# Reshaping a nanobody against a Lebetimonas methyltransferase

The surface covered by this nanobody combined an exposed strand, a neighbouring helix and several charged side chains around the rim. It belonged to a 16S rRNA (uracil(1498)-N(3))-methyltransferase from an unclassified Lebetimonas. All structures and binding changes described here were computed, and none was measured.

Target sequence: MQFLYYPDPQNRIILTGESHKYLFKVRRKNRNEPVKIRNLKDDCLYIYKIDEINKKEAFLSLIEKKYFPNRPKTFFHIAWCVIEPKNMEKIIPSLNEIGVSKISFIYCDFSQRNFKLKLERIEKILINSCQQCGRSDKMQIEILNSSKDFFEKYPNFSALDFNGKEIEFNKNITMPILIGPEGGFSEKEKEKFREIYKLQSFILRSESAACGICAKILL

Starting nanobody: QVQLVESGGGLVQPGGSLRLSCAASGFIDNIAYMAWFRQAPGKEREGVSWLSTFLGDTTYVDSVKDRFTISRHNANNTVYLQMNMLKPEDTAIYYCAASRILNSRGYLEDFDYWGQGTQVTVSS

Predicted complex (target, then binder):
């Protein structure tokens, strides 16, 4: 169920900027419909009525606050080697919708070092995605500087590679799944692998592999 | 690697104030949260307050809300904990911590880097 993000809901709030622009363009035909708001922190759904809306501002009064979590049912963590940031950013909303709990972005041996992921930009993408899909929590995100950094932090993990065993439907995966960049994994990285899985498919691009494994495990 | 150095601990009377500082150095680009934890004698280490480095959002546990203020000075990568109206139950070793996890819930296990701690004693 879609909602509008507002970080600090109060009894009366004034919406400006992007949130007002969205409400003014989307809700002008249905001014009397309640406005659903979440802060993405407390699992609460805040229901507001529109007191007044003009071209610059919307004035809202709180009708109801209720605890109404809409989160993933299981914790699922992927470890995704950095590829072209635009390709990753395009897929992040899909991973959020599927119900991924955490992404570790890793500058793996064959990731390009000049690619720059920015946590602030990813946060904005996640907020917009949650507003559209109704998810009540924000996916956890971290950026790790190397595969060595990842191996030290998460010594128990599975790798996704075409040389692995086919992953079974409904398999319970409790450890991170490592997904390589387009160039695959180095020999040094492969020496750390213990459990290796594959998807039964044609050759997948990295972003397709990320979506595929997440859908296979969570849907 | 990130290094955290706390300062500003000491002995203070009930009702007094202290300001703790935590200087962060090293590779700090991916730090998403800075936090203060504390550990009283015989108790487990517990969160006190944390601050998002990108959005500036702050969170406090109930027992310190309205008495403690976490803040950050962006130019020198220093996080502060202003502690007012100190009580004997605030006596603890205070630890600065940093997390690389955006949207962390502040759990102890989410923090990768830790300072050595600074003693705060509130004595009658």
């Amino acid at each position: 169920m879609q909602f509008l993000y507002y970080p600090d809901p109060q009894n009366r709030i004034i919406l400006t900027g992007e949130s007002h622009k969205y409400l003014f363009k989307v809700r002008r035909k249905n001014r009397n419909e309640p406005v659903k708001i979440r802060n993405l922190k407390d699992d609460c759904l805040y229901i507001y009525k529109i007191d007044e809306i003009n071209k610059k501002e919307a004035f809202l009064s709180l009708i109801e606050k209720k605890y109404f979590p809409n989160r993933p049912k299981t914790f699922f963590h992927i470890a995704w080697c950095v590829i072209e940031p635009k390709n990753m950013e395009k897929i992040i909303p899909s991973l959020n919708e599927i119900g991924v709990s955490k992404i570790s972005f890793i500058y793996c041996d064959f990731s390009q070092r000049n690619f720059k992921l920015k946590l602030e930009r990813i946060e904005k993408i996640l907020i917009n995605s949650c507003q559209q899909c109704g998810r009540s929590d924000k996916m956890q995100i971290e950026i790790l500087n190397s595969s060595k950094d990842f191996f030290e932090k998460y010594p128990n993990f599975s790798a996704l590679d075409f040389n692995g065993k086919e992953i079974e439907f409904n398999k319970n995966i409790t450890m991170p799944i490592l997904i390589g960049p387009e160039g695959g994994f180095s020999e040094k990285e492969k020496e750390k692998f213990r459990e290796i899985y594959k998807l039964q498919s044609f050759i997948l691009r990295s972003e397709s592999a990320a979506c595929g494994i997440c859908a296979k495990i969570l849907l | 690697q990130v290094q955290l150095v706390e300062s500003g601990g000491g002995l203070v009377q009930p009702g007094g104030s202290l300001r703790l500082s935590c200087a962060a150095s090293g590779f700090i680009d991916n730090i998403a949260y800075m936090a203060w934890f504390r550990q009283a004698p015989g108790k487990e280490r517990e969160g006190v307050s944390w601050l998002s480095t990108f959005l500036g959002d702050t969170t406090y546990v109930d027992s310190v809300k309205d008495r403690f203020t976490i803040s950050r000075h962006n130019a020198n990568n220093t996080v502060y904990l202003q502690m007012n109206m100190l009580k004997p139950e605030d006596t603890a070793i205070y630890y600065c911590a940093a997390s690389r996890i955006l949207n962390s819930r502040g759990y102890l296990e989410d923090f990768d880097y830790w300072g050595q701690g600074t003693q705060v004693t509130v004595s009658s």

Numbering runs sequentially along each chain, without an antibody scheme. Each variant was compared with the current lead, initially the starting nanobody.

## CDR3 along the target's strand

The first variant put phenylalanine in place of the binder's Ile101, which packed on target strand residues Lys102, Gln140 and Glu142. The short version: likely much worse binding. The model could not place the variant reliably, perhaps because a rigid ring fitted poorly on this shallow surface.

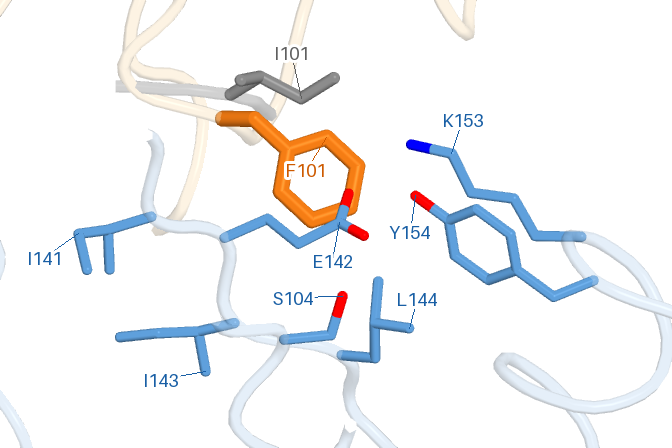
Phenylalanine in place of Ile101, overlaid on the lead's pose near target Glu142 and Lys153, with the old side chain gray, the new one orange and target residues blue. Throughout, dashed lines are the polar contacts of just the one model drawn; the description keeps to bonds found in a majority of the models.

Next came leucine in place of Arg100 and serine in place of Asn103. Arg100 formed a salt bridge with target Asp149, though it lay near the like-charged Lys153. Asn103 packed on target Lys138 and hydrogen-bonded to Glu123 and the Met139 backbone. With both swaps, the target was predicted to find the nanobody a far looser partner. No dependable pose emerged, and neither swap could be singled out.

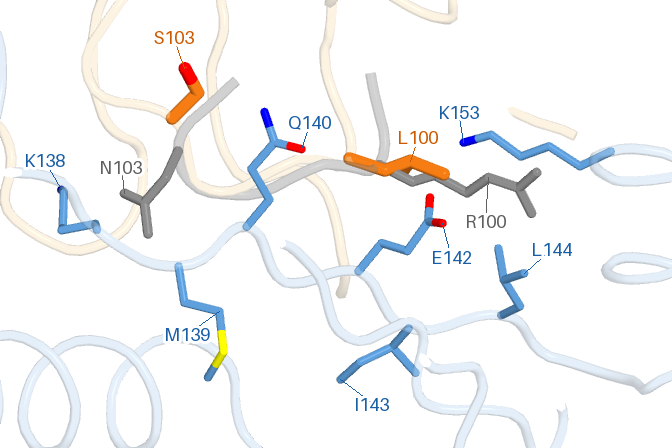
Leucine in place of Arg100 and serine in place of Asn103, near target Lys138, Gln140 and Lys153.

Proline in place of Ile101, the residue resting on the target's strands, shifted predicted binding very unfavorably. The binding geometry became uncertain. Proline may have distorted the backbone beside binder Leu102, which hydrogen-bonded main chain to main chain with target Ile141.

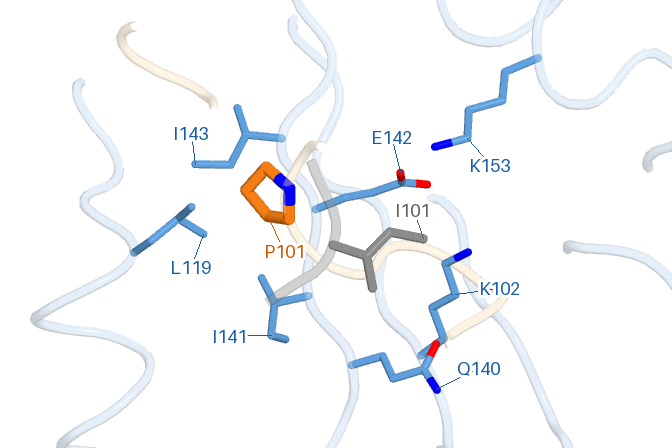
Proline in place of Ile101, overlaid near target Lys102, Gln140 and Glu142.

Phenylalanine in place of Ile101 was then paired with aspartate in place of Asn103, altering both the strand packing and the link to target Glu123. The prediction, in short: much worse binding, with no trustworthy pose. Phenylalanine had done that alone, so aspartate's effect remained unknown.

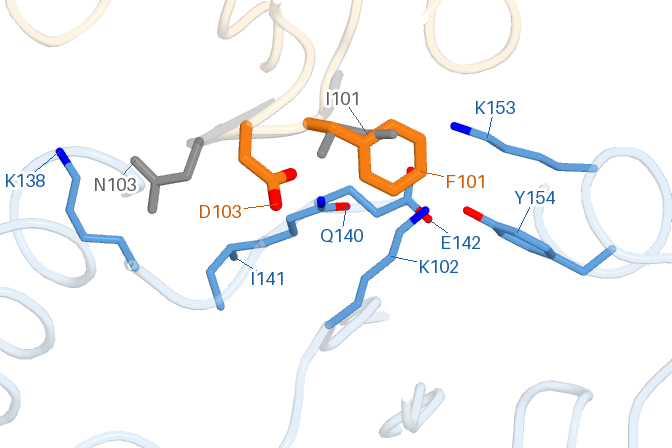
Phenylalanine in place of Ile101 and aspartate in place of Asn103, overlaid near target Lys138, Gln140 and Glu142.

## CDR3 and its neighbouring loops

Another variant combined tyrosine in place of CDR1's Phe27, which packed on target Asn145, with glutamate in place of Arg100, the partner of target Asp149. The target was expected to find this a looser partner. Tyr27 made no lasting contact, and Glu100 only grazed target Leu119, Ile141 and Glu142. Binder Asn30 lost its hold on target Ile143 and Asn145, while the backbone of binder Thr58 gained a hydrogen bond to target Lys41. The nanobody seemed to have shifted, though either swap could have been responsible.

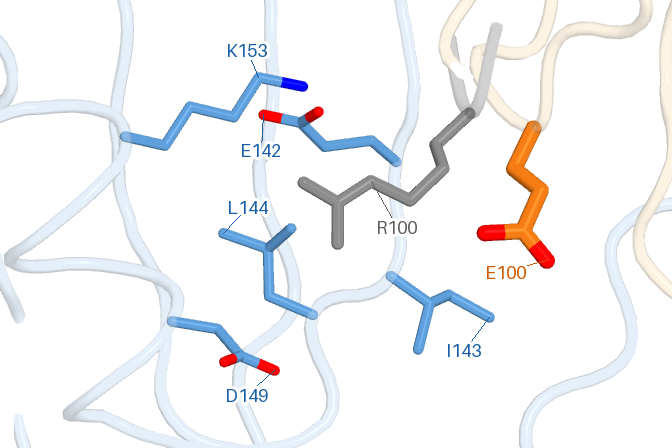
Glutamate in place of Arg100, near target Glu142, Asp149 and Lys153.

Phenylalanine in place of CDR2's Leu55 came with serine in place of Asn103. Both original residues touched Glu123 on the target's helix. Together, the swaps moved modelled binding sharply in the unfavorable direction. Without a reliable pose, the effects of a larger ring and a shorter polar group could not be separated.

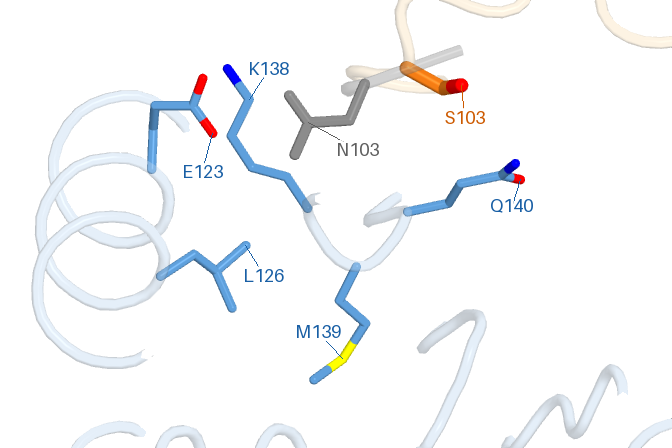
Serine in place of Asn103, overlaid near target Glu123, Lys138 and Met139.

Lysine in place of Arg100 kept the positive charge that faced target Asp149, while threonine in place of Asn103 kept a polar group where asparagine had met Glu123. In brief: likely much worse binding. The model found no convincing arrangement, so preserving chemical class at both positions was apparently not enough.

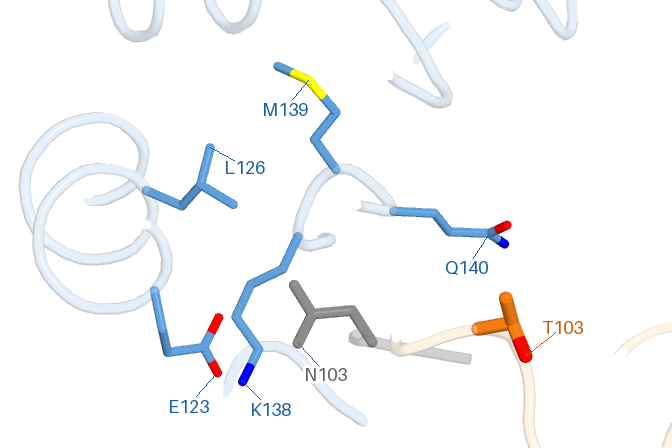
Threonine in place of Asn103, overlaid near target Glu123, Lys138 and Met139.

Methionine in place of Asn103 was tried alone, replacing the amide that linked target Glu123 and Met139. The target was predicted to find this nanobody a far looser partner, and no pose was dependable. The longer side chain may have lacked room between the target's helix and loop.

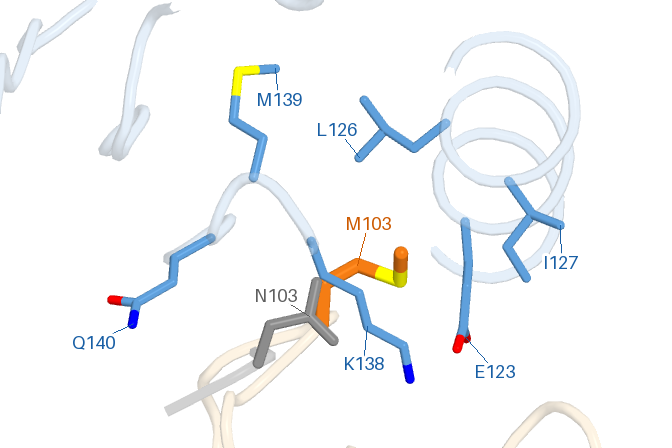
Methionine in place of Asn103, near target Glu123, Leu126 and Lys138.

Serine in place of CDR1's Asn30 shortened a residue that packed on target Ile143 and hydrogen-bonded to Asn145. This swap shifted computed binding strongly for the worse. The pose was uncertain, leaving no contacts to explain so large an effect.

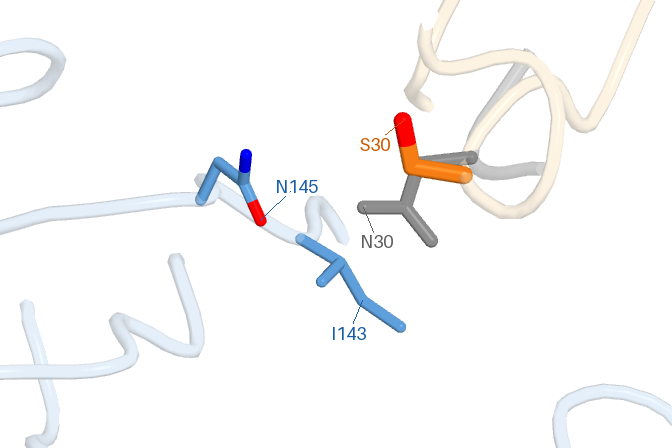
Serine in place of Asn30, near target Ile143 and Asn145.

## Around the target's Glu123

Methionine in place of Leu55 changed a side chain that packed on target Glu123. The short version: likely no real change in binding. Met55 made no consistent contact, suggesting that leucine's packing there contributed little. The lead stayed the same.

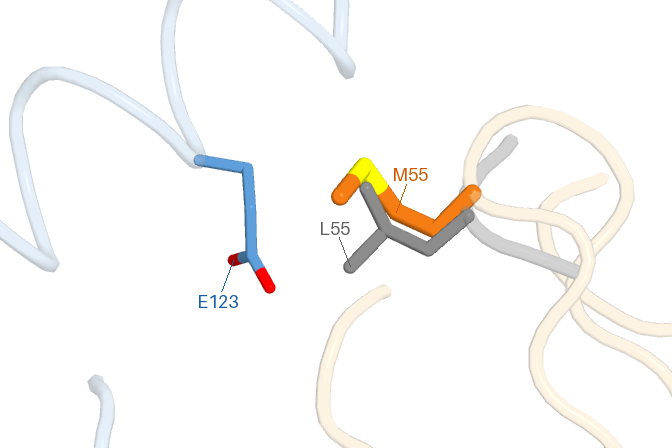
Methionine in place of Leu55, near target Glu123.

Glycine in place of Asn103 removed the side chain that met target Glu123, Lys138 and Met139. The target was predicted to find this a tighter partner, and the variant became the current lead. Gly103 only brushed target Lys138 and Gln140. Binder Leu55 gained packing on target Ile127, while binder Asn30 lost its hydrogen bond to Asn145. Glycine's small size and backbone freedom may have let CDR3 settle more comfortably. That would fit the poor predictions for methionine and for the paired variants carrying serine, threonine or aspartate.

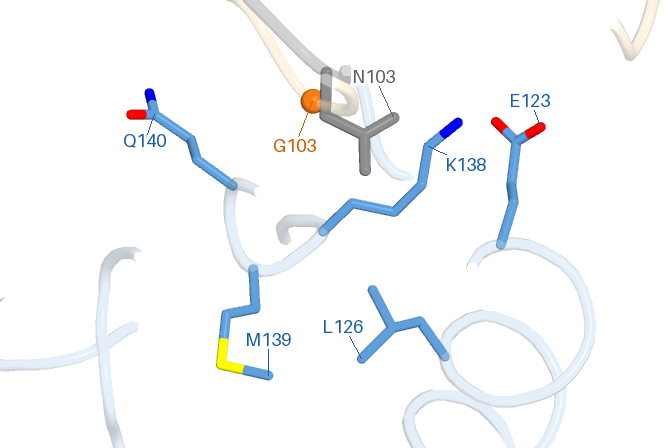
Glycine in place of Asn103, near target Glu123, Lys138 and Gln140.

On this lead, glutamate in place of Tyr33 accompanied glycine in place of Ser52. The old residues only skimmed target Lys138 and Glu123, respectively. The pair shifted predicted binding favorably, and both swaps were carried forward.

Neither new residue held a steady contact. Instead, the backbone of binder Thr58 and neighbouring Thr59 hydrogen-bonded to target Lys41, and binder Leu102 gained packing on Ile122. Binder Asn30, Leu55 and Arg100 gave up their contacts with target Ile143, Ile127 and Asp149, respectively. Smaller side chains may have let the loops reseat, but neither swap could be credited alone.

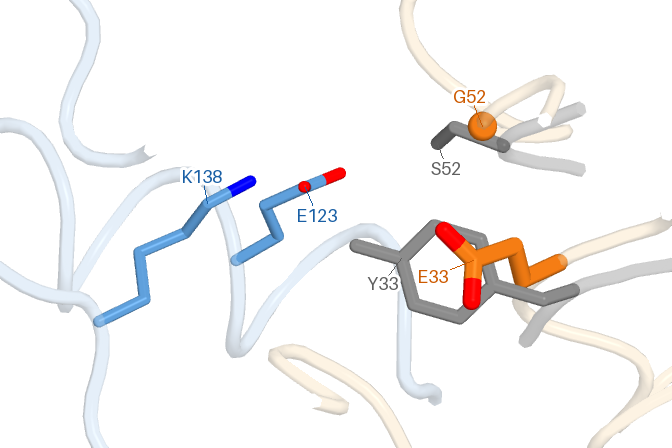
Glutamate in place of Tyr33 and glycine in place of Ser52, near target Glu123 and Lys138.

## The target's Leu119 and flanking loops

Tyrosine in place of Asn30, which now packed on target Leu119, came with isoleucine in place of Thr58, whose backbone bonded to target Lys41. The prediction, in short: much worse binding. No reliable pose remained, and added bulk at either position might have disturbed the fit.

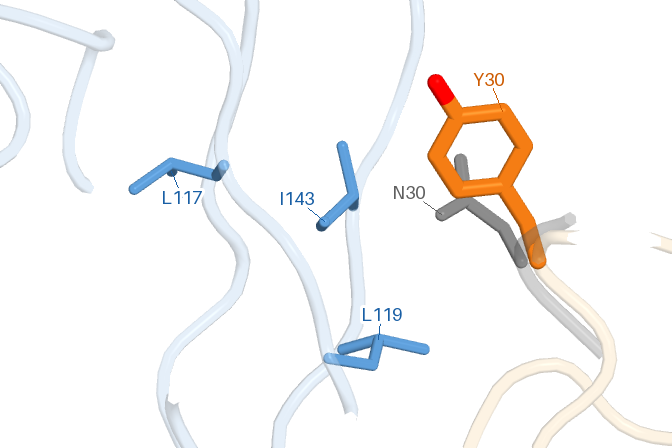
Tyrosine in place of Asn30, overlaid near target Leu117, Leu119 and Ile143.

Tryptophan in place of Phe54 was paired with glutamine in place of Arg105. Phe54 packed on target Leu119 and Glu120, and Arg105 lay near the like-charged target Arg71. The target was expected to find this a far looser partner, and the model could not settle its position. Tryptophan may have crowded the helix, but any benefit or cost of removing the charge stayed hidden.

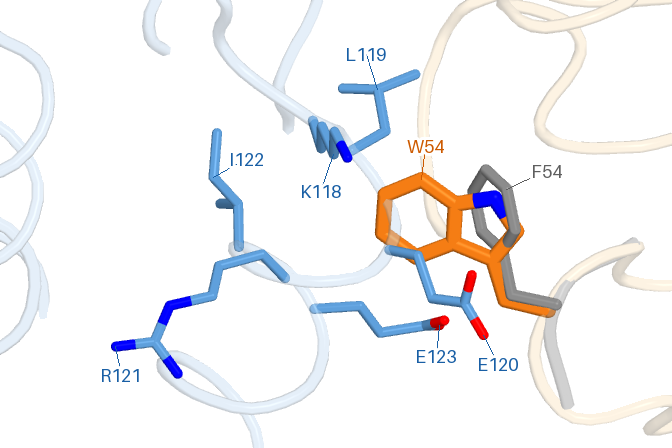
Tryptophan in place of Phe54, overlaid near target Leu119, Glu120 and Glu123.

## The whole interface

The best design carried Glu33, Gly52 and Gly103. It was predicted to bind far better than the starting nanobody, with a confidently modelled interface.

Its sequence: QVQLVESGGGLVQPGGSLRLSCAASGFIDNIAEMAWFRQAPGKEREGVSWLGTFLGDTTYVDSVKDRFTISRHNANNTVYLQMNMLKPEDTAIYYCAASRILGSRGYLEDFDYWGQGTQVTVSS

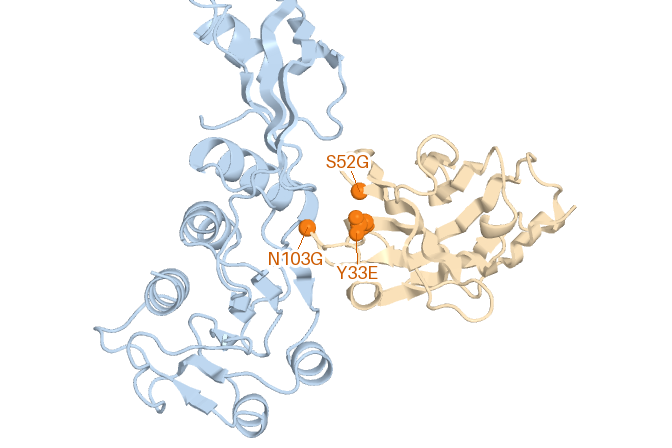
The whole complex, with the target pale blue, the nanobody pale orange and the changed side chains as orange spheres.

The predictions favored a compact hydrophobic core in CDR3, with Ile101 on target Gln140 and Leu102 against Ile122, Glu123 and Ile141, pairing with the backbone of Ile141. Beside it, binder Phe54 covered target Leu119 and Glu120, Leu55 met Tyr5 and Glu123, and Asn30 rested on Leu119. Acidic binder residues suited the rim's lysines, Asp57 at Lys41 and Asp112 at Lys153, and the threonines at 58 and 59 added hydrogen bonds to Lys41.

The predictions also favored glycine at binder position 103, even at the cost of hydrogen bonds, and Glu33 with Gly52 as a pair. They argued against phenylalanine or proline at 101, methionine at 103 and serine at 30. Larger rings at 30, 54 and 55 also fared poorly, as did attempts to remove the like charges at 100 and 105, although each was tested only alongside another swap.